Nanobody variants against an Oenococcus oeni metallo-endopeptidase

The target was an ImmA/IrrE family metallo-endopeptidase from Oenococcus oeni.

Target sequence (possibly one domain of the protein): MIPTERIEAKYYKYKFHFVSFPEELYFLHGYINGNDIYINKNDSMELQSLTMIHEVVHAECDDGQDLTDHRPIKTGRAEFFADHIASRDVRRYLA

Starting nanobody, numbered sequentially along the chain: DVQLVESGGGLVQAGGSLRLSCAASGFTINDYSMYWGRQAPGKGREWVSGIQKGTSNWAYASSVKGRFTISRDNAKNTLYLQMNNLKPEDTALYYCAKQEIGPEEILLYWGQGTQVTVSS

Co-folded model of the target and the binder:
Amino acid sequence: MIPTERIEAKYYKYKFHFVSFPEELYFLHGYINGNDIYINKNDSMELQSLTMIHEVVHAECDDGQDLTDHRPIKTGRAEFFADHIASRDVRRYLA
Amino acid sequence: DVQLVESGGGLVQAGGSLRLSCAASGFTINDYSMYWGRQAPGKGREWVSGIQKGTSNWAYASSVKGRFTISRDNAKNTLYLQMNNLKPEDTALYYCAKQEIGPEEILLYWGQGTQVTVSS
Repeated sequence: MIPTERIEAKYYKYKFHFVSFPEELYFLHGYINGNDIYINKNDSMELQSLTMIHEVVHAECDDGQDLTDHRPIKTGRAEFFADHIASRDVRRYLA
Repeated sequence: DVQLVESGGGLVQAGGSLRLSCAASGFTINDYSMYWGRQAPGKGREWVSGIQKGTSNWAYASSVKGRFTISRDNAKNTLYLQMNNLKPEDTALYYCAKQEIGPEEILLYWGQGTQVTVSS
């Protein structure tokens, strides 16, 4: 199985949708709406895999957060934890 | 009908402040992620700020962070952008947008815009 499929299987509570994002939202690689997680289909497999885990961490851990610059640039304390966990864990799924 | 009507633009001296409003009708603003974008002459439209649906989560472009503040008033169904310490490079047509989810894409529905002109 490819990395994104393995991540889907691990986090089966969520439904992942690989879709296009508007060019104006260049910073946005993922979006969560309840249990639906939307992933930019034009991102690399590696970035998609990182984003999938990142959104799951947000869904389970965060409220009232600064979402600016978390993809894939680290500038805010609020997003540091989610990005750190995703960066650590994504290696388990990449081939 | 979904409508977004921006207002509050104008001519202001560098260092000044403006507050933009985006009055929404046809939908409940808190149910959607909302954005401010801007378009300077001869350039493409760029994202400025966003606020996540149903939450207090926000995001800002690096060029405006610390100077601009996005907020939402659910009772008035209105999105705001407070712009402080304005610079000539902030001169642009400012738009608000509603995020929509299509079958294979995330979409933005944009308003008509309000002009902000910052003189030196």

Every structure and binding outcome below was predicted from models of the two proteins together, and none was measured.

The first mutant, Ser33→Trp/Pro103→Trp, was predicted to weaken binding greatly relative to the start. Binder Ser33 in CDR1 had only grazed target Tyr31, and Pro103 in CDR3 had grazed target Val19. The mutant could not be placed reliably on the target. Light contact may not have meant room for an indole ring, though either mutation could have been responsible.

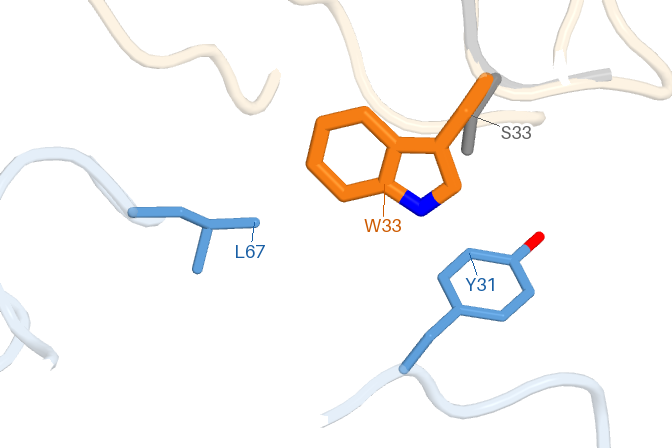
Ser33→Trp, overlaid on the earlier pose near target Tyr31 and Leu67, with the old side chain gray, the new one orange and target residues blue. Only one of the repeated predictions is pictured each time, with dashes for its possible hydrogen bonds; the text follows the consensus of the predictions, so the two can differ.

Glu105→Asp/Leu107→Lys left predicted binding about the same. In CDR3, the shorter acid still lay against target Ser20, and lysine brushed target Pro22 as leucine had. The binder shifted, and CDR2 lost the contacts of Gln52 with target Leu67 and Asn57 with target Gly64, at no apparent net cost. The start remained the running best.

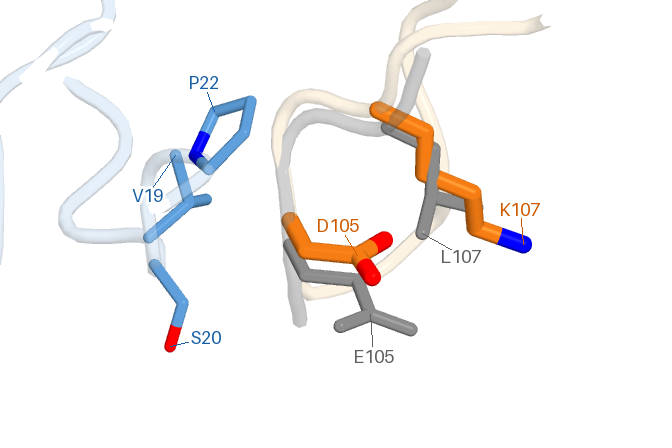
Glu105→Asp/Leu107→Lys beside target Val19, Ser20 and Pro22.

Gln99→Trp/Glu104→Tyr was expected to hurt badly. Binder Gln99 had rested against target Tyr31, while Glu104 had made a backbone-to-backbone hydrogen bond with target Ser20. No dependable pose emerged. A backbone bond needs no particular side chain, so crowding or a changed CDR3 shape seemed a likelier cause than the loss of a bonding group at 104.

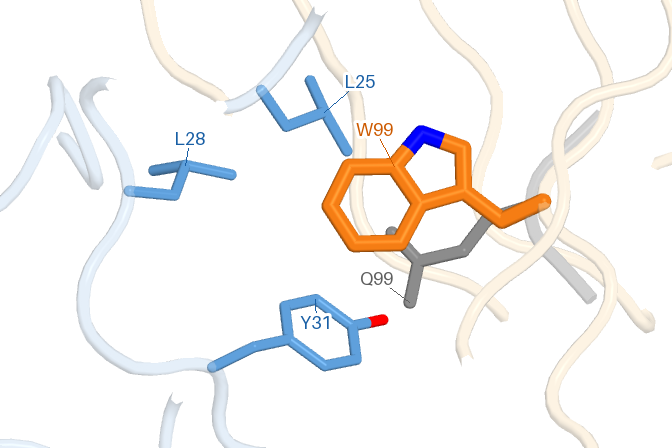
Gln99→Trp with target Leu25, Leu28 and Tyr31.

A large loss of predicted binding followed Gln99→Tyr/Ile106→Tyr. Binder Ile106 had sat among target Val19, Phe21, Pro22 and Tyr38, with its backbone bonded to target Ser20. Tyrosine may have been too large and polar for that hydrophobic patch, but the model gave no clear placement, and the change at 99, beside target Tyr31, could also have mattered.

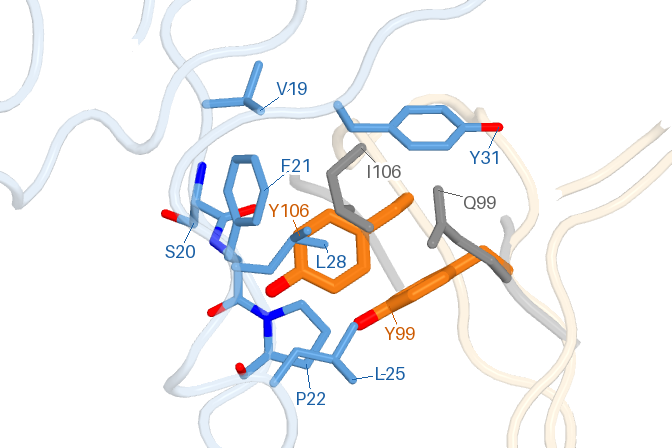
Gln99→Tyr/Ile106→Tyr, overlaid on the earlier pose near target Val19, Phe21, Pro22 and Tyr31.

Glu105→Tyr/Ile106→Leu was predicted to weaken binding, plainly but less severely. It put a ring where binder Glu105 had met target Ser20, and moved the side-chain branch at 106 one carbon outward. The new contacts were uncertain. Leucine retained the size and hydrophobicity of isoleucine, so either shape mattered in that patch or the tyrosine was unwelcome.

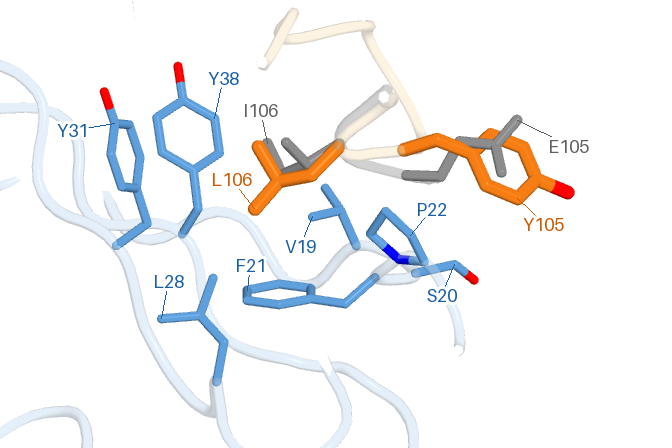
Glu105→Tyr/Ile106→Leu among target Val19, Ser20, Phe21, Pro22 and Tyr38.

With Trp58→Thr/Gln99→Ile, predicted binding fell sharply. Trp58 in CDR2 had lain against target Asp66 and paired its backbone with those of target Gln65 and Leu67. At 99, a branched hydrocarbon replaced the flexible amide next to target Tyr31. Without a trustworthy pose, this mutant alone could not separate the two effects.

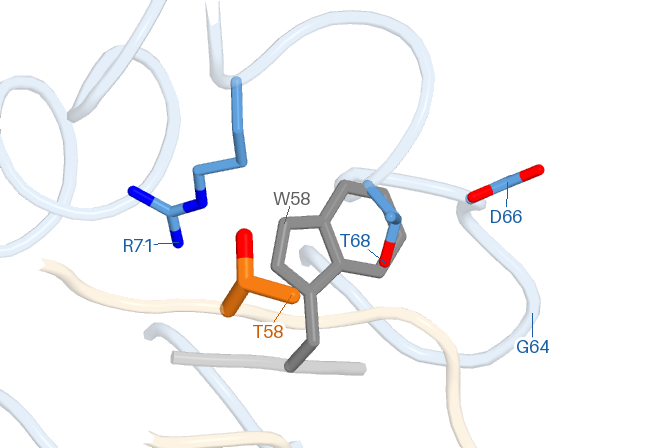
Trp58→Thr near target Gly64, Asp66, Thr68 and Arg71.

Ser33→Ile/Ile106→Phe was also expected to hurt greatly. Both binder side chains grew, one beside target Tyr31 and the other against the patch around target Phe21, and the complex found no convincing arrangement. Phenylalanine kept position 106 hydrophobic, which suggested a problem of fit at one or both sites.

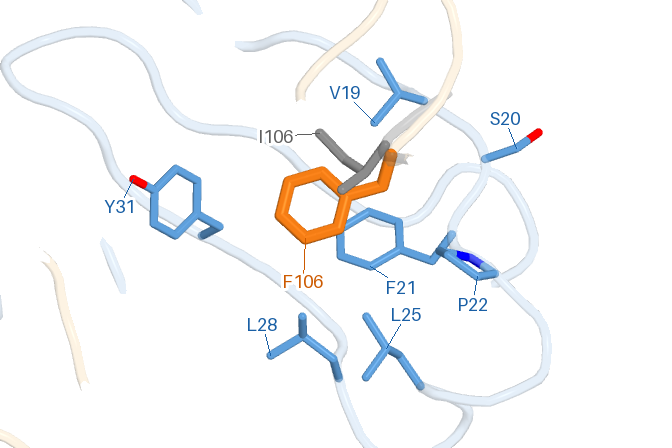
Ile106→Phe with target Val19, Ser20, Phe21 and Pro22.

Lys53→Glu/Asn57→Arg/Trp58→His/Ile106→Glu was predicted to bind far more weakly. In CDR2, Lys53 had hydrogen-bonded to target Asn33, while Asn57 and Trp58 had held the target backbone between Gly64 and Leu67. Burying a carboxylate in place of binder Ile106 would probably be costly, but with three other changes and an unresolved pose, this remained an inference.

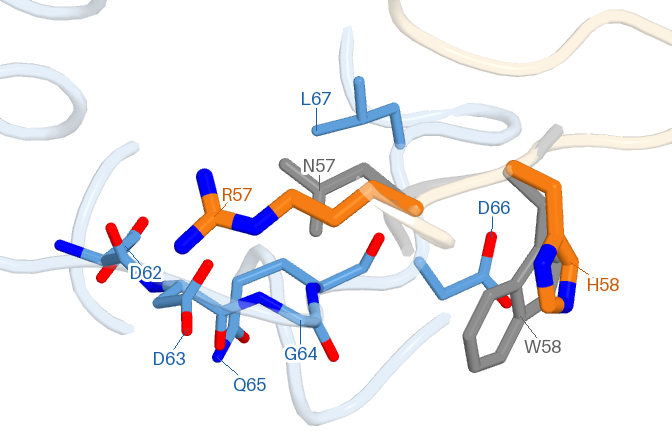
Asn57→Arg/Trp58→His, overlaid on the earlier pose along target Asp62 to Leu67.

Tyr35→Ala/Asn57→Asp/Glu104→Pro/Leu107→Tyr lowered predicted binding steeply. Alanine removed the CDR1 ring that had met target Leu25, and aspartate put a charge where binder Asn57 had bonded to the backbone of target Gly64 and Gln65. The CDR3 mutations fell beside target Ser20 and Pro22. No reliable complex was available to show which mattered.

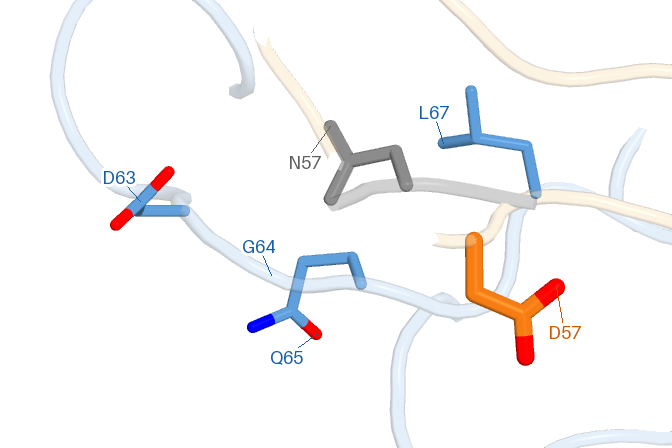
Asn57→Asp, overlaid on the earlier pose near target Asp63, Gly64, Gln65 and Leu67.

Lys53→Gln/Gly54→Arg/Asn57→Tyr/Ile101→Val was expected to make little difference. Gln53 hydrogen-bonded to target Tyr31 as well as Asn33, and Arg54 bonded to that asparagine where glycine had made no lasting contact. Tyr57 lay against target Thr75 instead of the Gly64 region, and Val101 kept the contact with target Tyr38. Losses elsewhere may have offset the new bonds: binder Trp47 left target Leu25, Gln52 left target Leu67, and Trp58 lost its backbone bond to target Gln65. The start was still the running best.

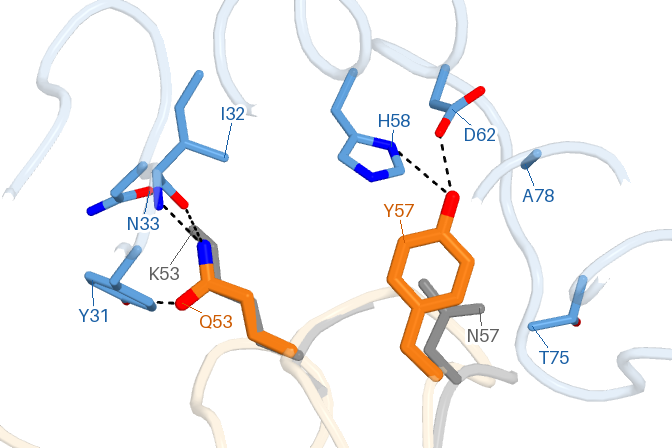
Lys53→Gln/Asn57→Tyr near target Tyr31, Asn33 and Thr75, with the old binder overlaid on the new pose.

Lys53→Gln/Trp58→Thr was predicted to strengthen binding and became the running best. Gln53 again bonded to both target Tyr31 and Asn33, plausibly because an amide can accept as well as donate hydrogen bonds. Thr58 kept none of the tryptophan's steady contacts. As the binder shifted, Trp47 lost target Tyr26, Gln52 lost target Leu67, and Asn57 lost its bond to target Gly64, so the contacts explained the gain only in part. Neither mutation was isolated, but tolerance of Thr58 here cast suspicion on Gln99→Ile in the earlier pairing.

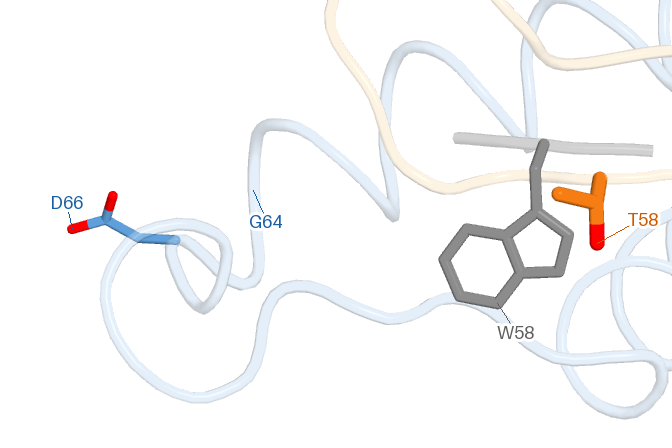
Trp58→Thr beside target Gly64 and Asp66.

On this new background, Ser33→Tyr/Tyr35→Ala/Glu104→Tyr/Ile106→Asn was expected to hurt severely. In the running best, binder Ser33 had both touched and hydrogen-bonded to target Tyr31, an arrangement a bulky ring would probably disturb. The mutant also enlarged residue 104 and removed hydrophobic surface facing target Leu25 and the Phe21 patch. Its position on the target was undetermined.

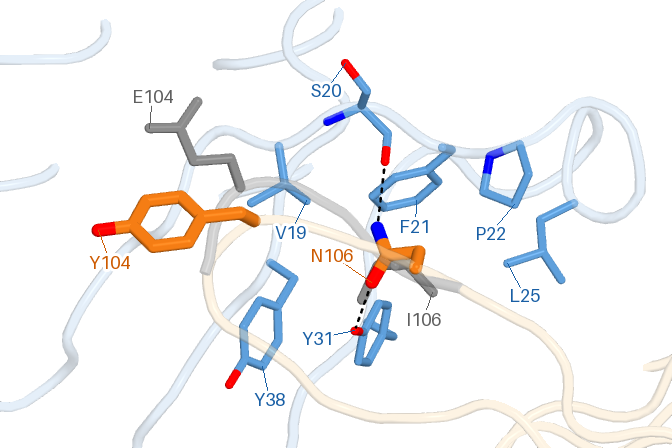
Glu104→Tyr/Ile106→Asn with target Val19, Ser20, Phe21, Pro22 and Tyr38.

Predicted binding was much weaker for Tyr35→Gly/Glu104→Leu, which had no well-defined pose. Glycine left no side chain to cover target Leu25 and may have loosened the binder's own strand. This agreed with the mutants carrying Ala35, although leucine at the residue bonded to target Ser20 could have contributed.

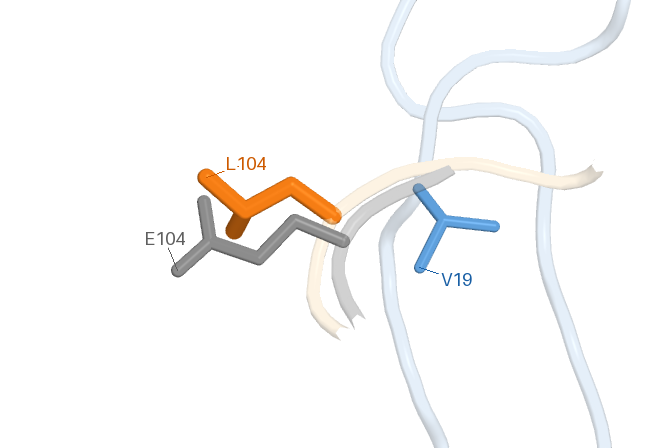
Glu104→Leu next to target Val19.

Pro103→Glu/Ile106→Val was predicted to weaken binding. Glu103 skimmed target Val19 as proline had. Val106 kept the backbone bond to target Ser20 and the contacts with target Phe21 and Pro22, but no longer reached Val19 or Tyr38, suggesting that isoleucine's extra carbon helped fill the patch. The binder also moved. Gln53 settled against target Tyr31, while Ser33 lost its hydrogen bond to that residue, Arg45 its salt bridge to target Glu24, and Trp47 its contact with target Leu25.

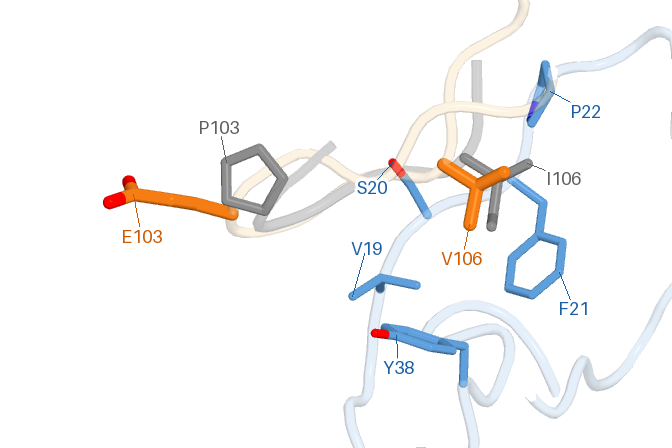
Pro103→Glu/Ile106→Val among target Val19, Ser20, Phe21, Pro22 and Tyr38.

Gln99→Ile/Glu105→Tyr was expected to hurt a great deal, and no credible pose was found. In the running best, Gln99 had lain against target Tyr31, whereas Glu105 had only brushed target Val19 and Ser20. Tryptophan, tyrosine and isoleucine at 99 had all accompanied large losses, suggesting that the site suited a slim, polar side chain, though none was tested alone.

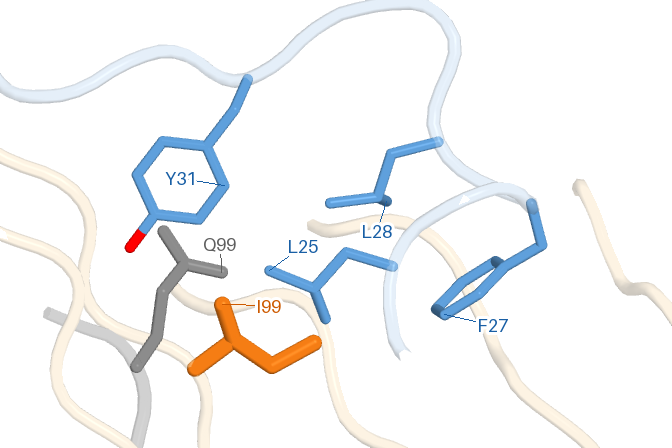
Gln99→Ile with target Leu25, Phe27, Leu28 and Tyr31.

Tyr35→Glu/Leu108→Gly brought a large drop in predicted binding. Both binder residues had contacted target Leu25, and Leu108 had also met target Pro22. The mutant's contacts could not be assigned, but a charge and a missing side chain would probably have left this nonpolar part of the target loop poorly covered.

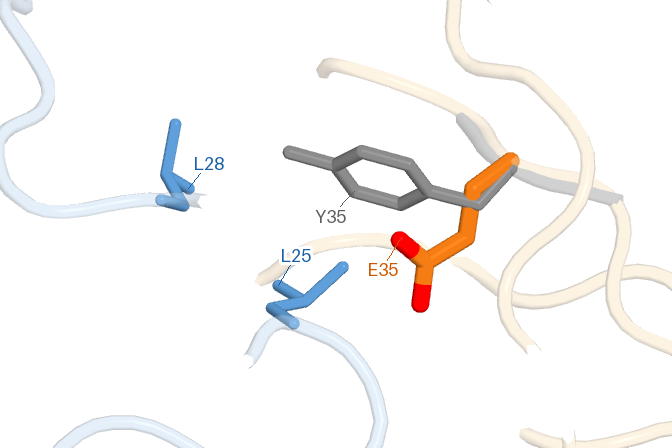
Tyr35→Glu, overlaid on the earlier pose near target Leu25 and Leu28.

Ile29→Val/Leu107→Thr was expected to help, and both mutations joined Gln53 and Thr58 in the running best. CDR1 residue 29 had no persistent target contact before or after. Leu107 had none in the preceding running best, and Thr107 merely grazed target Pro22. The contacts did not explain the gain, although an effect on loop shape was possible.

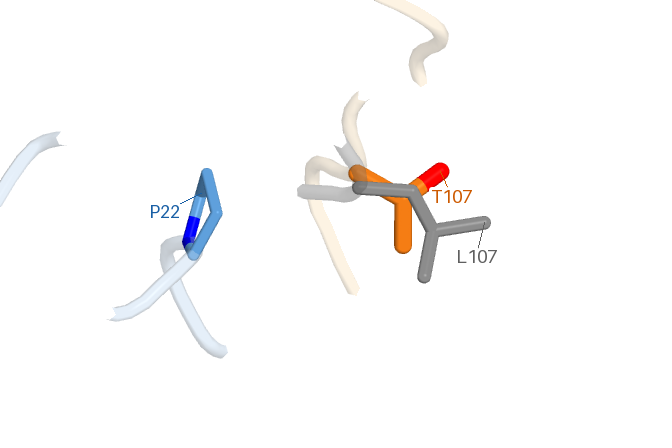
Leu107→Thr beside target Pro22.

Gln52→Arg/Ile101→Val/Pro103→Val/Glu104→Pro was predicted to strengthen binding, and all four mutations were kept. In the running best, Gln52 had bonded to the backbone of target Gly64 and Asp66 and touched target Gln65 and Leu67. Arg52 instead lay against target Tyr31 and bonded to the backbone of target Ile32, roles suited to a long side chain tipped with hydrogen-bond donors. Binder Ser33 also gained packing against target Tyr31.

In CDR3, Val101 retained the contacts with target Tyr31 and Tyr38, and Val103 met target His17 where proline had only skimmed Val19. Pro104 preserved the backbone bond to target Ser20, as proline can through its carbonyl, so it had probably not been the sole cause of the earlier loss alongside Ala35. No single mutation could be credited.

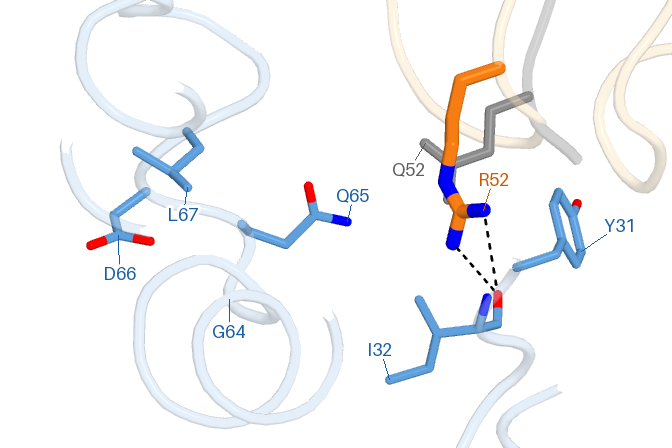
Gln52→Arg with target Tyr31, Ile32 and Gly64 to Leu67.

This mutant was the best design overall. It carried Ile29→Val/Gln52→Arg/Lys53→Gln/Trp58→Thr/Ile101→Val/Pro103→Val/Glu104→Pro/Leu107→Thr and was predicted to bind far better than the start, with moderate confidence in the modeled interface.

Final sequence: DVQLVESGGGLVQAGGSLRLSCAASGFTVNDYSMYWGRQAPGKGREWVSGIRQGTSNTAYASSVKGRFTISRDNAKNTLYLQMNNLKPEDTALYYCAKQEVGVPEITLYWGQGTQVTVSS

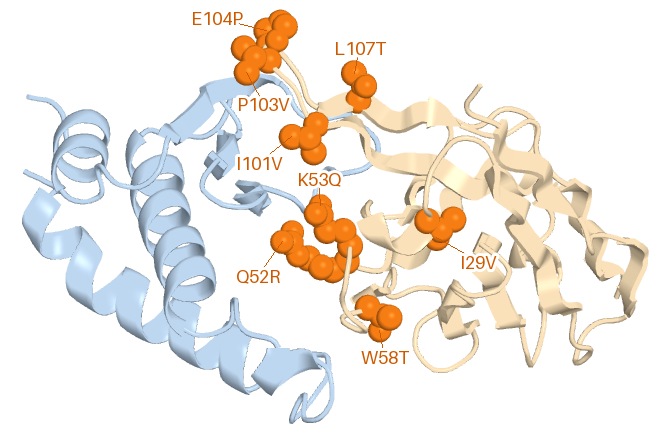
The whole final complex, with the target pale blue, the binder pale orange and side chains that differ from the start as orange spheres.

Taken together, the predictions favored a CDR3 that paired its backbone with target Ser20 through positions 104 and 106 and filled the patch of target Val19, Phe21, Pro22 and Tyr38 with isoleucine at 106. The neighboring target loop favored a largely hydrophobic cover: binder Tyr35 and Leu108 on target Leu25, and framework Trp47 across target Leu25, Tyr26 and Phe27. Target Glu24 took a salt bridge from framework Arg45 and lay against binder Trp110.

Around target Tyr31, Ile32 and Asn33, the models favored hydrogen-bonding side chains, namely binder Ser33, Arg52 and Gln53, with Gln99 and a compact aliphatic residue at 101 against the tyrosine. The original CDR2 contacts with target Gly64 to Leu67 appeared dispensable. Because mutations always came in groups, preferences at single positions remained inferences. With that limit, the predictions argued against bulk at binder position 33, aromatic or branched replacements for Gln99, tyrosine at 105, stripping the side chains from Tyr35 or Leu108, and exchanging Ile106 even for leucine or valine.